Side-chain requirements of a nanobody against a Desulfurella dehydrogenase

The site on this Desulfurella dehydrogenase is a mostly helical surface where leucines and a phenylalanine lie among acidic, basic and small polar residues. A binder has to cover the nonpolar groups without stranding the charged ones away from water. The binder here is a 124-residue nanobody, and all structures and binding effects are computed, not measured.

Target sequence: MQTFDITKIINQNAQELENTMKTVFEALLSMTDEEKFNNLKNLIMEVAKNATDDQYVKLCKVNLKLASNLDKETLKAFLKLRMSVSSALPQELAQKDSMLLKQALDESDKSIKQKIEAAM

Starting nanobody: QVQLQESGGGLEQAGDSLRLSCAASGLTRNPFATGWFRQAPGKEREFVAYIKRLYGDTYYTNSVKGRFTISRDNAKNTVYLQMNSLKPEDTAVYYCARTLSPGDRTDPSTYDYWGQGTQVTVSS

Predicted starting complex, target first:
């Protein structure tokens, strides 16, 4: 069972957040496909409901950085998973998620943005 | 259905090197970590090294630090143990093992899948 304290996560400084999210990626990406989808969807819904837009964008930027360090095939699979979860969110949350993800990607380092876009 | 197969064991002289491989087949999901354990005659199975799959972080038992290197090739679902400067004390059956979830990666009871083992014998 994987439990995340989202209130703590969204309030961490950048280095603490990167360390925490690396552990989250390691746990998440070792789960079954069903567990991956359900856990990621729940995490995103909690972040969307509890984080300010600035906190949401900060977390997304950290996650994009961590994803950009994955090998190419793992990155493609993760992005496919992430988009499928976005599509399954309630409509208002899906719109917010899409907007803030785009902002996070646009604010990320050029090399991160290029690697993510090439894997899409 | 998951099968782990060690290879590369053999008879070596002290000071020599040997590389073990652990190939996985039948996988339904990616492991959290892969570890090497060893068991000498009359002794308990002991931790040697592990590597996390996603980012490649490693840890070693003290007696092998600086001599052994664990590495992985995720595309081939294979993990390696490079053993340099072998000592007679390294003589053991070497087992690879995989765990699917976070936990104490040095504790053999936390590993979900095990190989059959490969013998390494180091003579003086």

Numbering is sequential along each chain and follows no antibody scheme. Each design is compared with its parent, the best design up to that point. Edited residues belong to the nanobody, and the partners they touch belong to the target.

The first design combines L54N and Y55K in CDR2. Leu54 packs against Phe25, Glu26, Leu29 and Leu70, while Tyr55 touches Lys22, Glu26, Asn69 and Leu70 and hydrogen-bonds to the Leu66 backbone. Predicted binding deteriorates sharply, and no reliable complex emerges. Polar groups probably cover this largely nonpolar patch poorly, although the two edits cannot be separated.

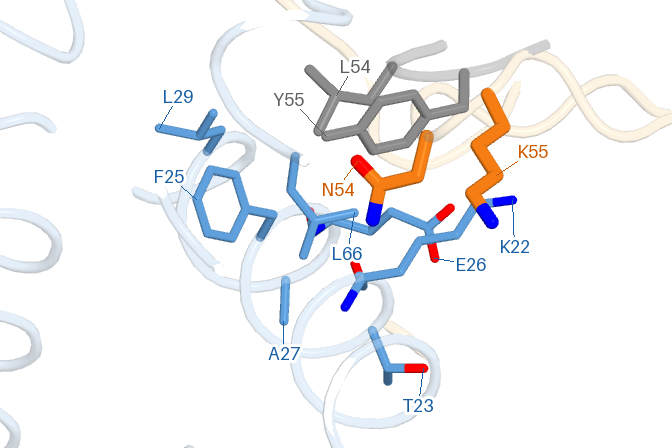
L54N and Y55K laid onto the parent's pose near target Phe25, Glu26, Leu29 and Leu66, with old side chains gray, new ones orange and target residues blue. The close-ups each come from a single predicted structure, whose polar contacts are dashed; the text follows the consensus of the predictions, so the two can differ.

The next design pairs D57E with P102V. Asp57 in CDR2 forms a salt bridge with Lys22 close to the like-charged Glu26, and Pro102 in CDR3 grazes Ala27. The model suggests much looser binding and finds no dependable pose. A longer acid may meet more repulsion, or the loop may need proline's rigidity.

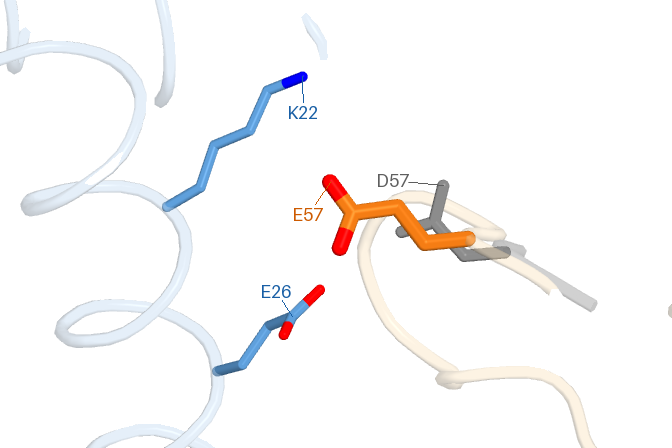
D57E with target Lys22 and Glu26.

F32R replaces a CDR1 ring that rests on Glu26. The computed outcome is strongly negative for binding. Placement of the nanobody becomes uncertain, so the contacts cannot say why a positive charge near this acid does not help.

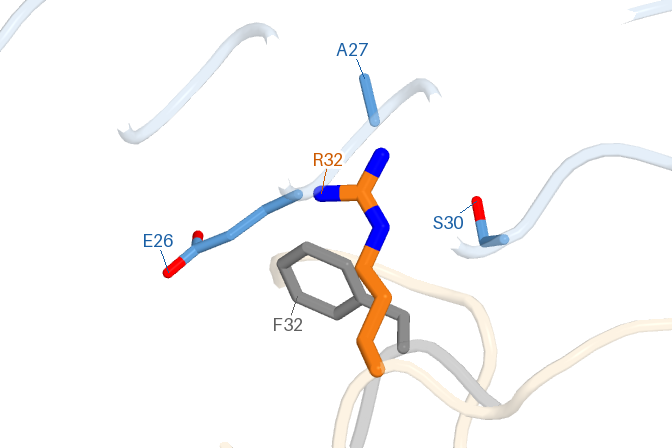
F32R with target Glu26, Ala27 and Ser30.

L54F puts a ring in place of the leucine lying against Phe25, Glu26, Leu29 and Leu70. Predicted association improves, and this design becomes the parent. Phe54 packs on Leu29 and reaches Thr74, so the benefit may lie in a flat nonpolar face fitting a slightly different spot.

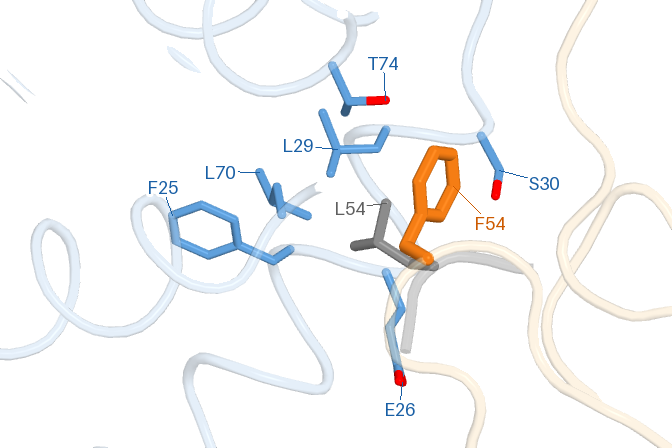
L54F with target Phe25, Leu29, Leu70 and Thr74.

Y55F removes the hydroxyl from the tyrosine that hydrogen-bonds to the Leu66 backbone. Modeled binding deteriorates. Phe55 keeps the old packing and adds Phe25 and Leu66, but in this parent that apparently does not repay the lost bond.

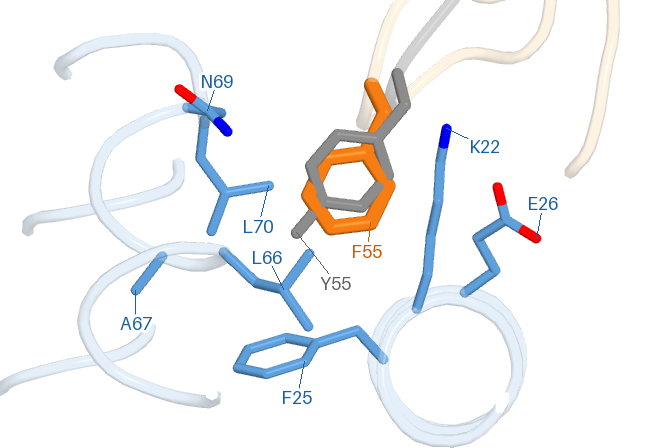
Y55F with target Lys22, Phe25, Leu66, Asn69 and Leu70.

F32N and Y55V together replace the ring on Glu26 and the ring spanning Lys22 to Leu70. The model points to much looser binding, with no trustworthy pose. Valine is probably too short to cover the same surface, though either edit could be responsible.

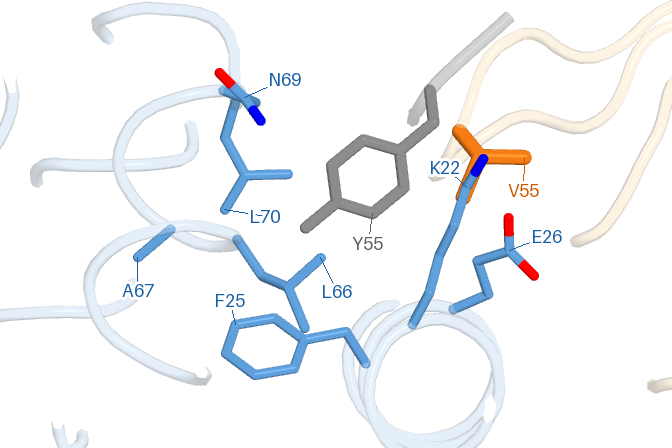
Y55V laid onto the parent's pose, with target Lys22, Phe25, Leu66 and Leu70.

R29E reverses a charge in CDR1, where Arg29 hydrogen-bonds to the Ser30 backbone and lies along Met31 and Thr32. The computed effect on binding is negative. Glu29 only brushes Thr32, although the nanobody's Phe32 gains contact with target Ser30. Glutamate is shorter and cannot donate a hydrogen bond to a backbone carbonyl, which likely explains the loss.

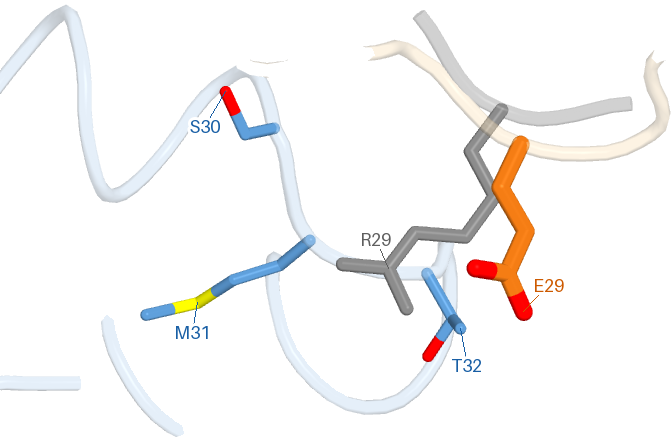
R29E with target Ser30, Met31 and Thr32.

N30W enlarges a CDR1 residue that makes only glancing contact with Ser30. Association is predicted to improve greatly, and the edit is carried forward with L54F. Trp30 packs on Leu29, Thr74 and Ala77. The nanobody's Arg53 also gains a salt bridge to target Asp71 and a hydrogen bond to Thr74, and its framework Asn74 hydrogen-bonds to Asp71. The indole seems to fill unused surface and settle the neighboring polar groups onto their partners.

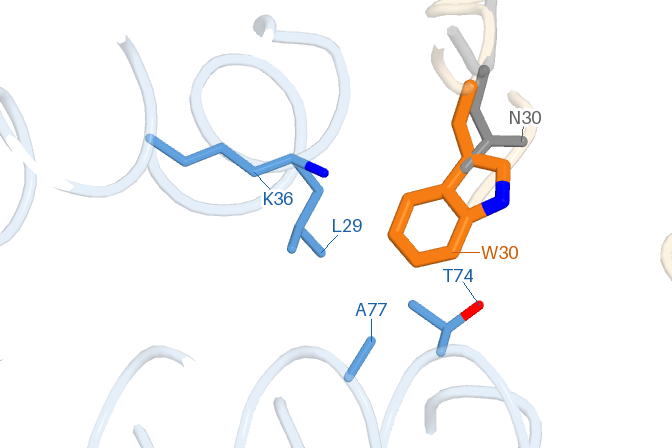
N30W with target Leu29, Lys36, Thr74 and Ala77.

Y55W and P102K alter the tyrosine bonded to the Leu66 backbone and the proline skimming Ala27. Predicted binding deteriorates markedly. Trp55 keeps the bond and the packing and adds Phe25, while Lys102 hardly reaches Thr23. The nanobody's Arg29 leaves target Thr32, and its Leu100 loses a backbone hydrogen bond to Ser30. Either the larger ring or the altered CDR3 may shift the fit.

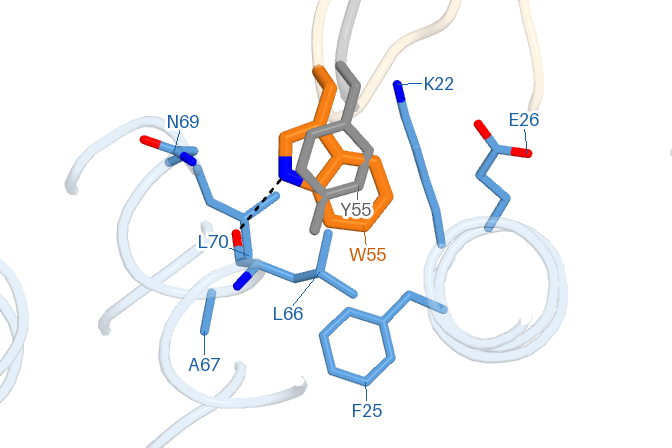
Y55W with target Lys22, Phe25, Leu66, Asn69 and Leu70.

F54K substitutes lysine for the ring that now touches Leu29, Ser30, Leu70 and Thr74. The model suggests far looser binding and yields no reliable complex. Burying a charge beside these leucines is probably costly.

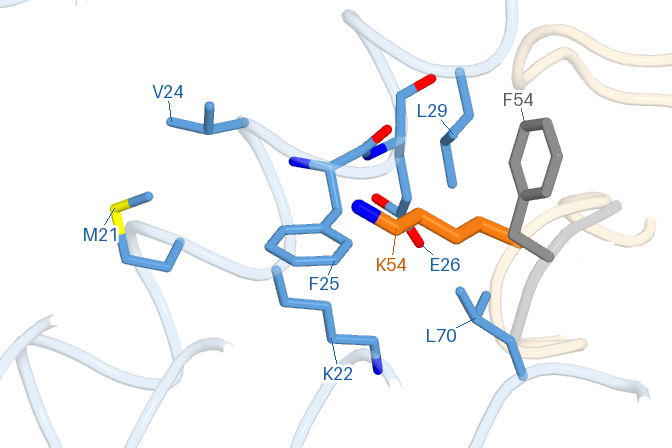
F54K laid onto the parent's pose, with target Phe25, Glu26, Leu29 and Leu70.

F54Y adds a hydroxyl to that same ring between Leu29 and Thr74. The computed outcome is strongly negative, again without a credible pose. There may be no room for a polar atom at the ring's tip.

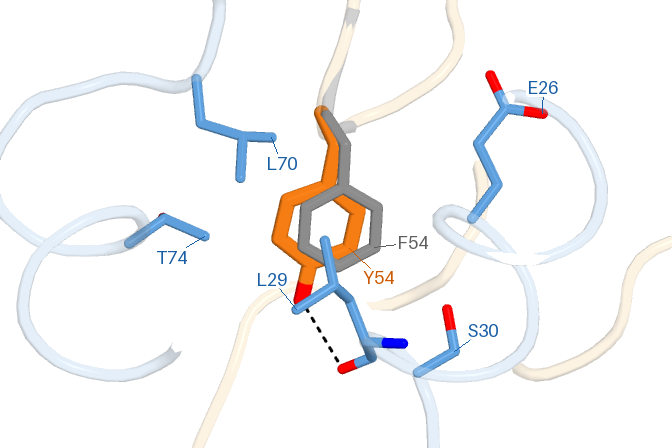
F54Y with target Leu29, Ser30, Leu70 and Thr74.

F32R and Y55F are now combined, replacing the ring on Glu26 and the tyrosine bonded to Leu66. Predicted association improves, and both edits enter the parent. Arg32 packs on Ala27 with no salt bridge, and Phe55 trades the backbone bond for contact with Phe25. The nanobody's Phe54 gains target Glu26 and its Asn74 packs on Asp71, while its Leu100 loses the bond to Ser30. Each edit was unfavorable alone in an earlier parent, so the gain may depend on the pairing or on the hold provided by Trp30.

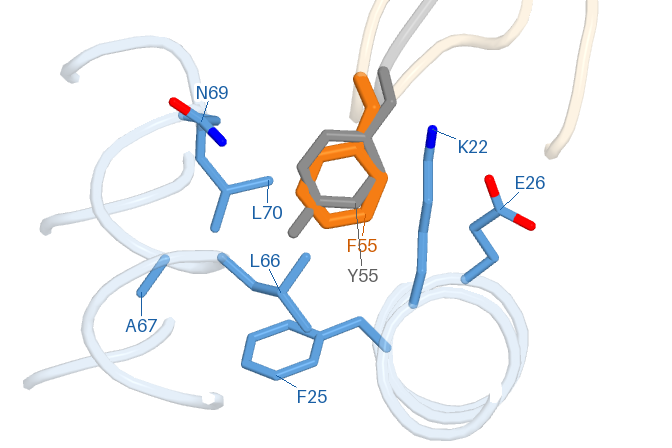
Y55F with target Lys22, Phe25, Glu26, Leu66 and Leu70.

P108E changes a CDR3 proline that has no lasting contact with the target. Modeled binding remains comparable, and the parent is kept. Glu108 also stays clear of the target, which presumably explains the indifference.

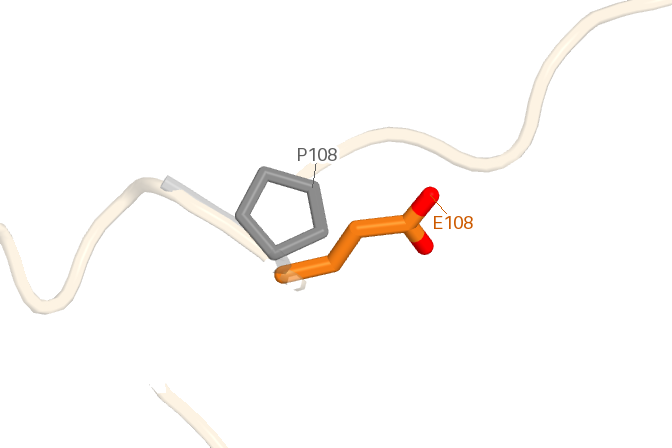
P108E, with no target residue near enough to be drawn.

F54Y is tested in this newer parent, where Phe54 touches Glu26, Leu29, Ser30 and Thr74. The modeled complex suggests much looser binding. Tyr54 hydrogen-bonds to the Leu29 backbone, and the nanobody's Arg32 gains target Ser30. However, Trp30 loses Leu29 and Thr74, and Arg29 loses Thr32. The new bond appears to come at the price of displacing the tryptophan.

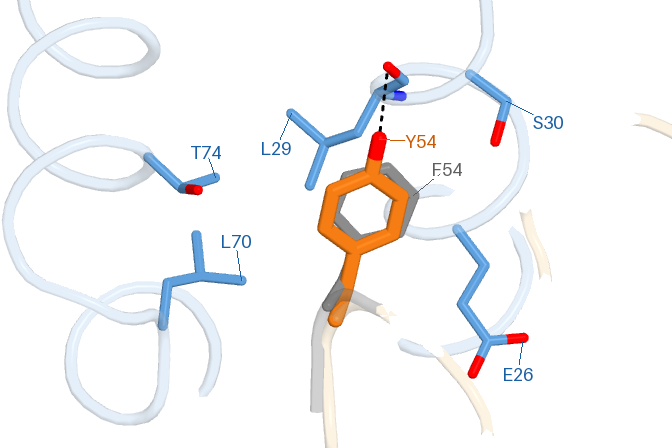
F54Y with target Glu26, Leu29, Ser30 and Thr74.

R29L and K52A remove the Arg29 bond to the Ser30 backbone and the salt bridge from Lys52 in CDR2 to Glu26. The computed result is strongly negative, and the pose becomes unreliable. One or both of these polar links probably help position the nanobody.

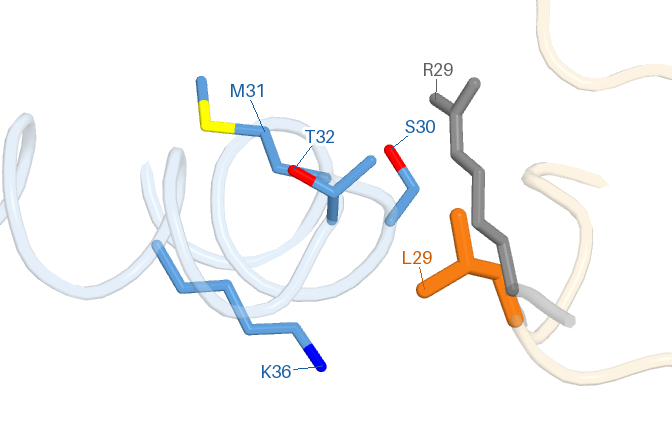
R29L laid onto the parent's pose, with target Ser30, Met31, Thr32 and Lys36.

W30R exchanges the indole on Leu29, Thr74 and Ala77 for a flexible cation. Predicted association deteriorates greatly. Arg30 just grazes Leu29 and Ser30, the nanobody's Arg53 loses target Asp71 and Thr74, and Phe54 leaves Glu26. This supports the inference that tryptophan packing underpins the nearby polar contacts.

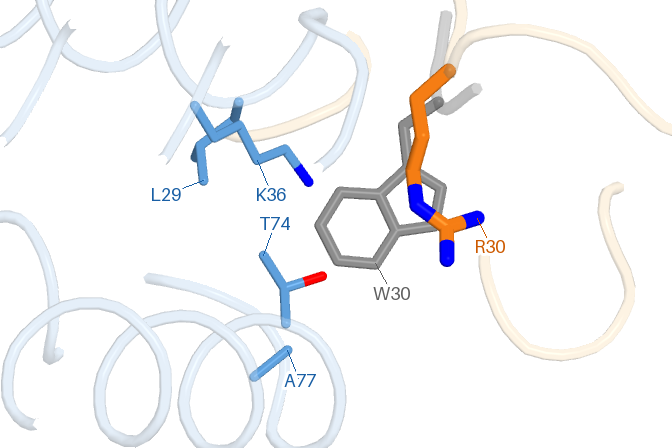
W30R with target Leu29, Lys36, Thr74 and Ala77.

W30F and F55W shrink the ring on Leu29, Thr74 and Ala77 and enlarge the one beside Phe25 and Leu66. Modeled binding deteriorates sharply. Phe30 retains only Thr74 of its packing partners, though its backbone bonds to Ser30. Trp55 bonds to the Leu66 backbone but loses Glu26, and Phe54 moves from Ser30 to Leu70. Reduced coverage at position 30 is a plausible cause, but crowding at 55 could contribute.

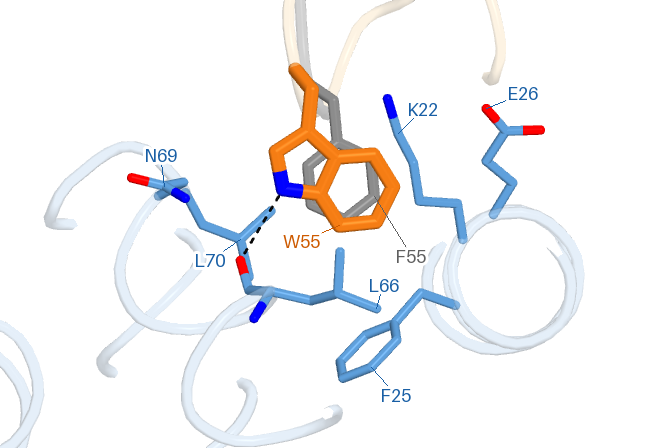
F55W with target Lys22, Phe25, Leu66, Asn69 and Leu70.

F54S removes the ring touching Glu26, Leu29, Ser30 and Thr74. The model suggests essentially unchanged binding, and the parent is kept. Ser54 only skims Phe25, Glu26, Leu29 and Leu70, while the nanobody's Arg29 loses target Thr32 and Arg53 loses its salt bridge. The contacts do not explain this tolerance, though with Trp30 present, avoiding a clash here may matter more than filling the space.

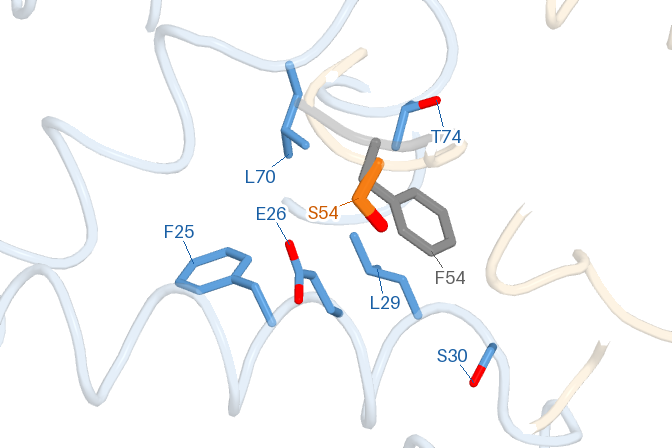
F54S with target Phe25, Leu29, Leu70 and Thr74.

The best design overall carries N30W, F32R, L54F and Y55F. Its interface is modeled with confidence, and it is predicted to bind far better than the starting nanobody.

Final nanobody: QVQLQESGGGLEQAGDSLRLSCAASGLTRWPRATGWFRQAPGKEREFVAYIKRFFGDTYYTNSVKGRFTISRDNAKNTVYLQMNSLKPEDTAVYYCARTLSPGDRTDPSTYDYWGQGTQVTVSS

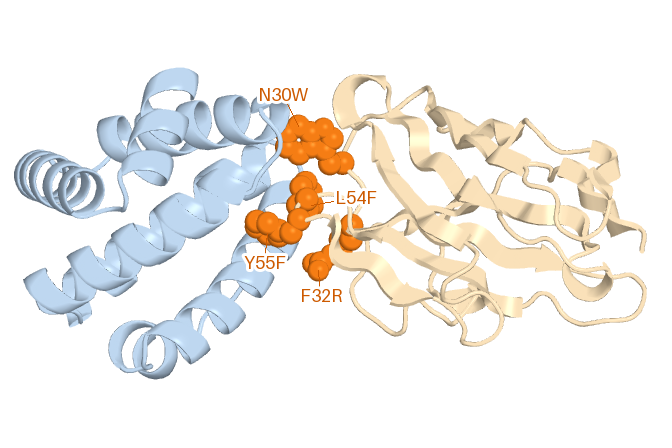
The final complex, with the target pale blue, the nanobody pale orange and side chains that differ from the start as orange spheres.

The predictions favor a binder that covers this target with two aromatic anchors: tryptophan at position 30 on target Leu29, Thr74 and Ala77, and a six-membered ring at 55 between target Lys22, Phe25, Leu66 and Leu70. Phenylalanine at 55 is favored over tyrosine only alongside Arg32 in the Trp30 background. Position 54 suits phenylalanine and tolerates serine in the final setting, whereas lysine and tyrosine are strongly disfavored.

Around this core, the favored design keeps polar links from the nanobody's Arg29 to the target's Ser30 backbone, Lys52 to Glu26, Asp57 to Lys22, and Arg53 and Asn74 to Asp71. The predictions argue against an acid at 29, arginine at 30, and any new hydrogen bond that displaces an anchor. Tryptophan at 55 and replacements of Pro102 appear only in unfavorable pairs and warrant caution, while position 108, away from the target, accepts glutamate.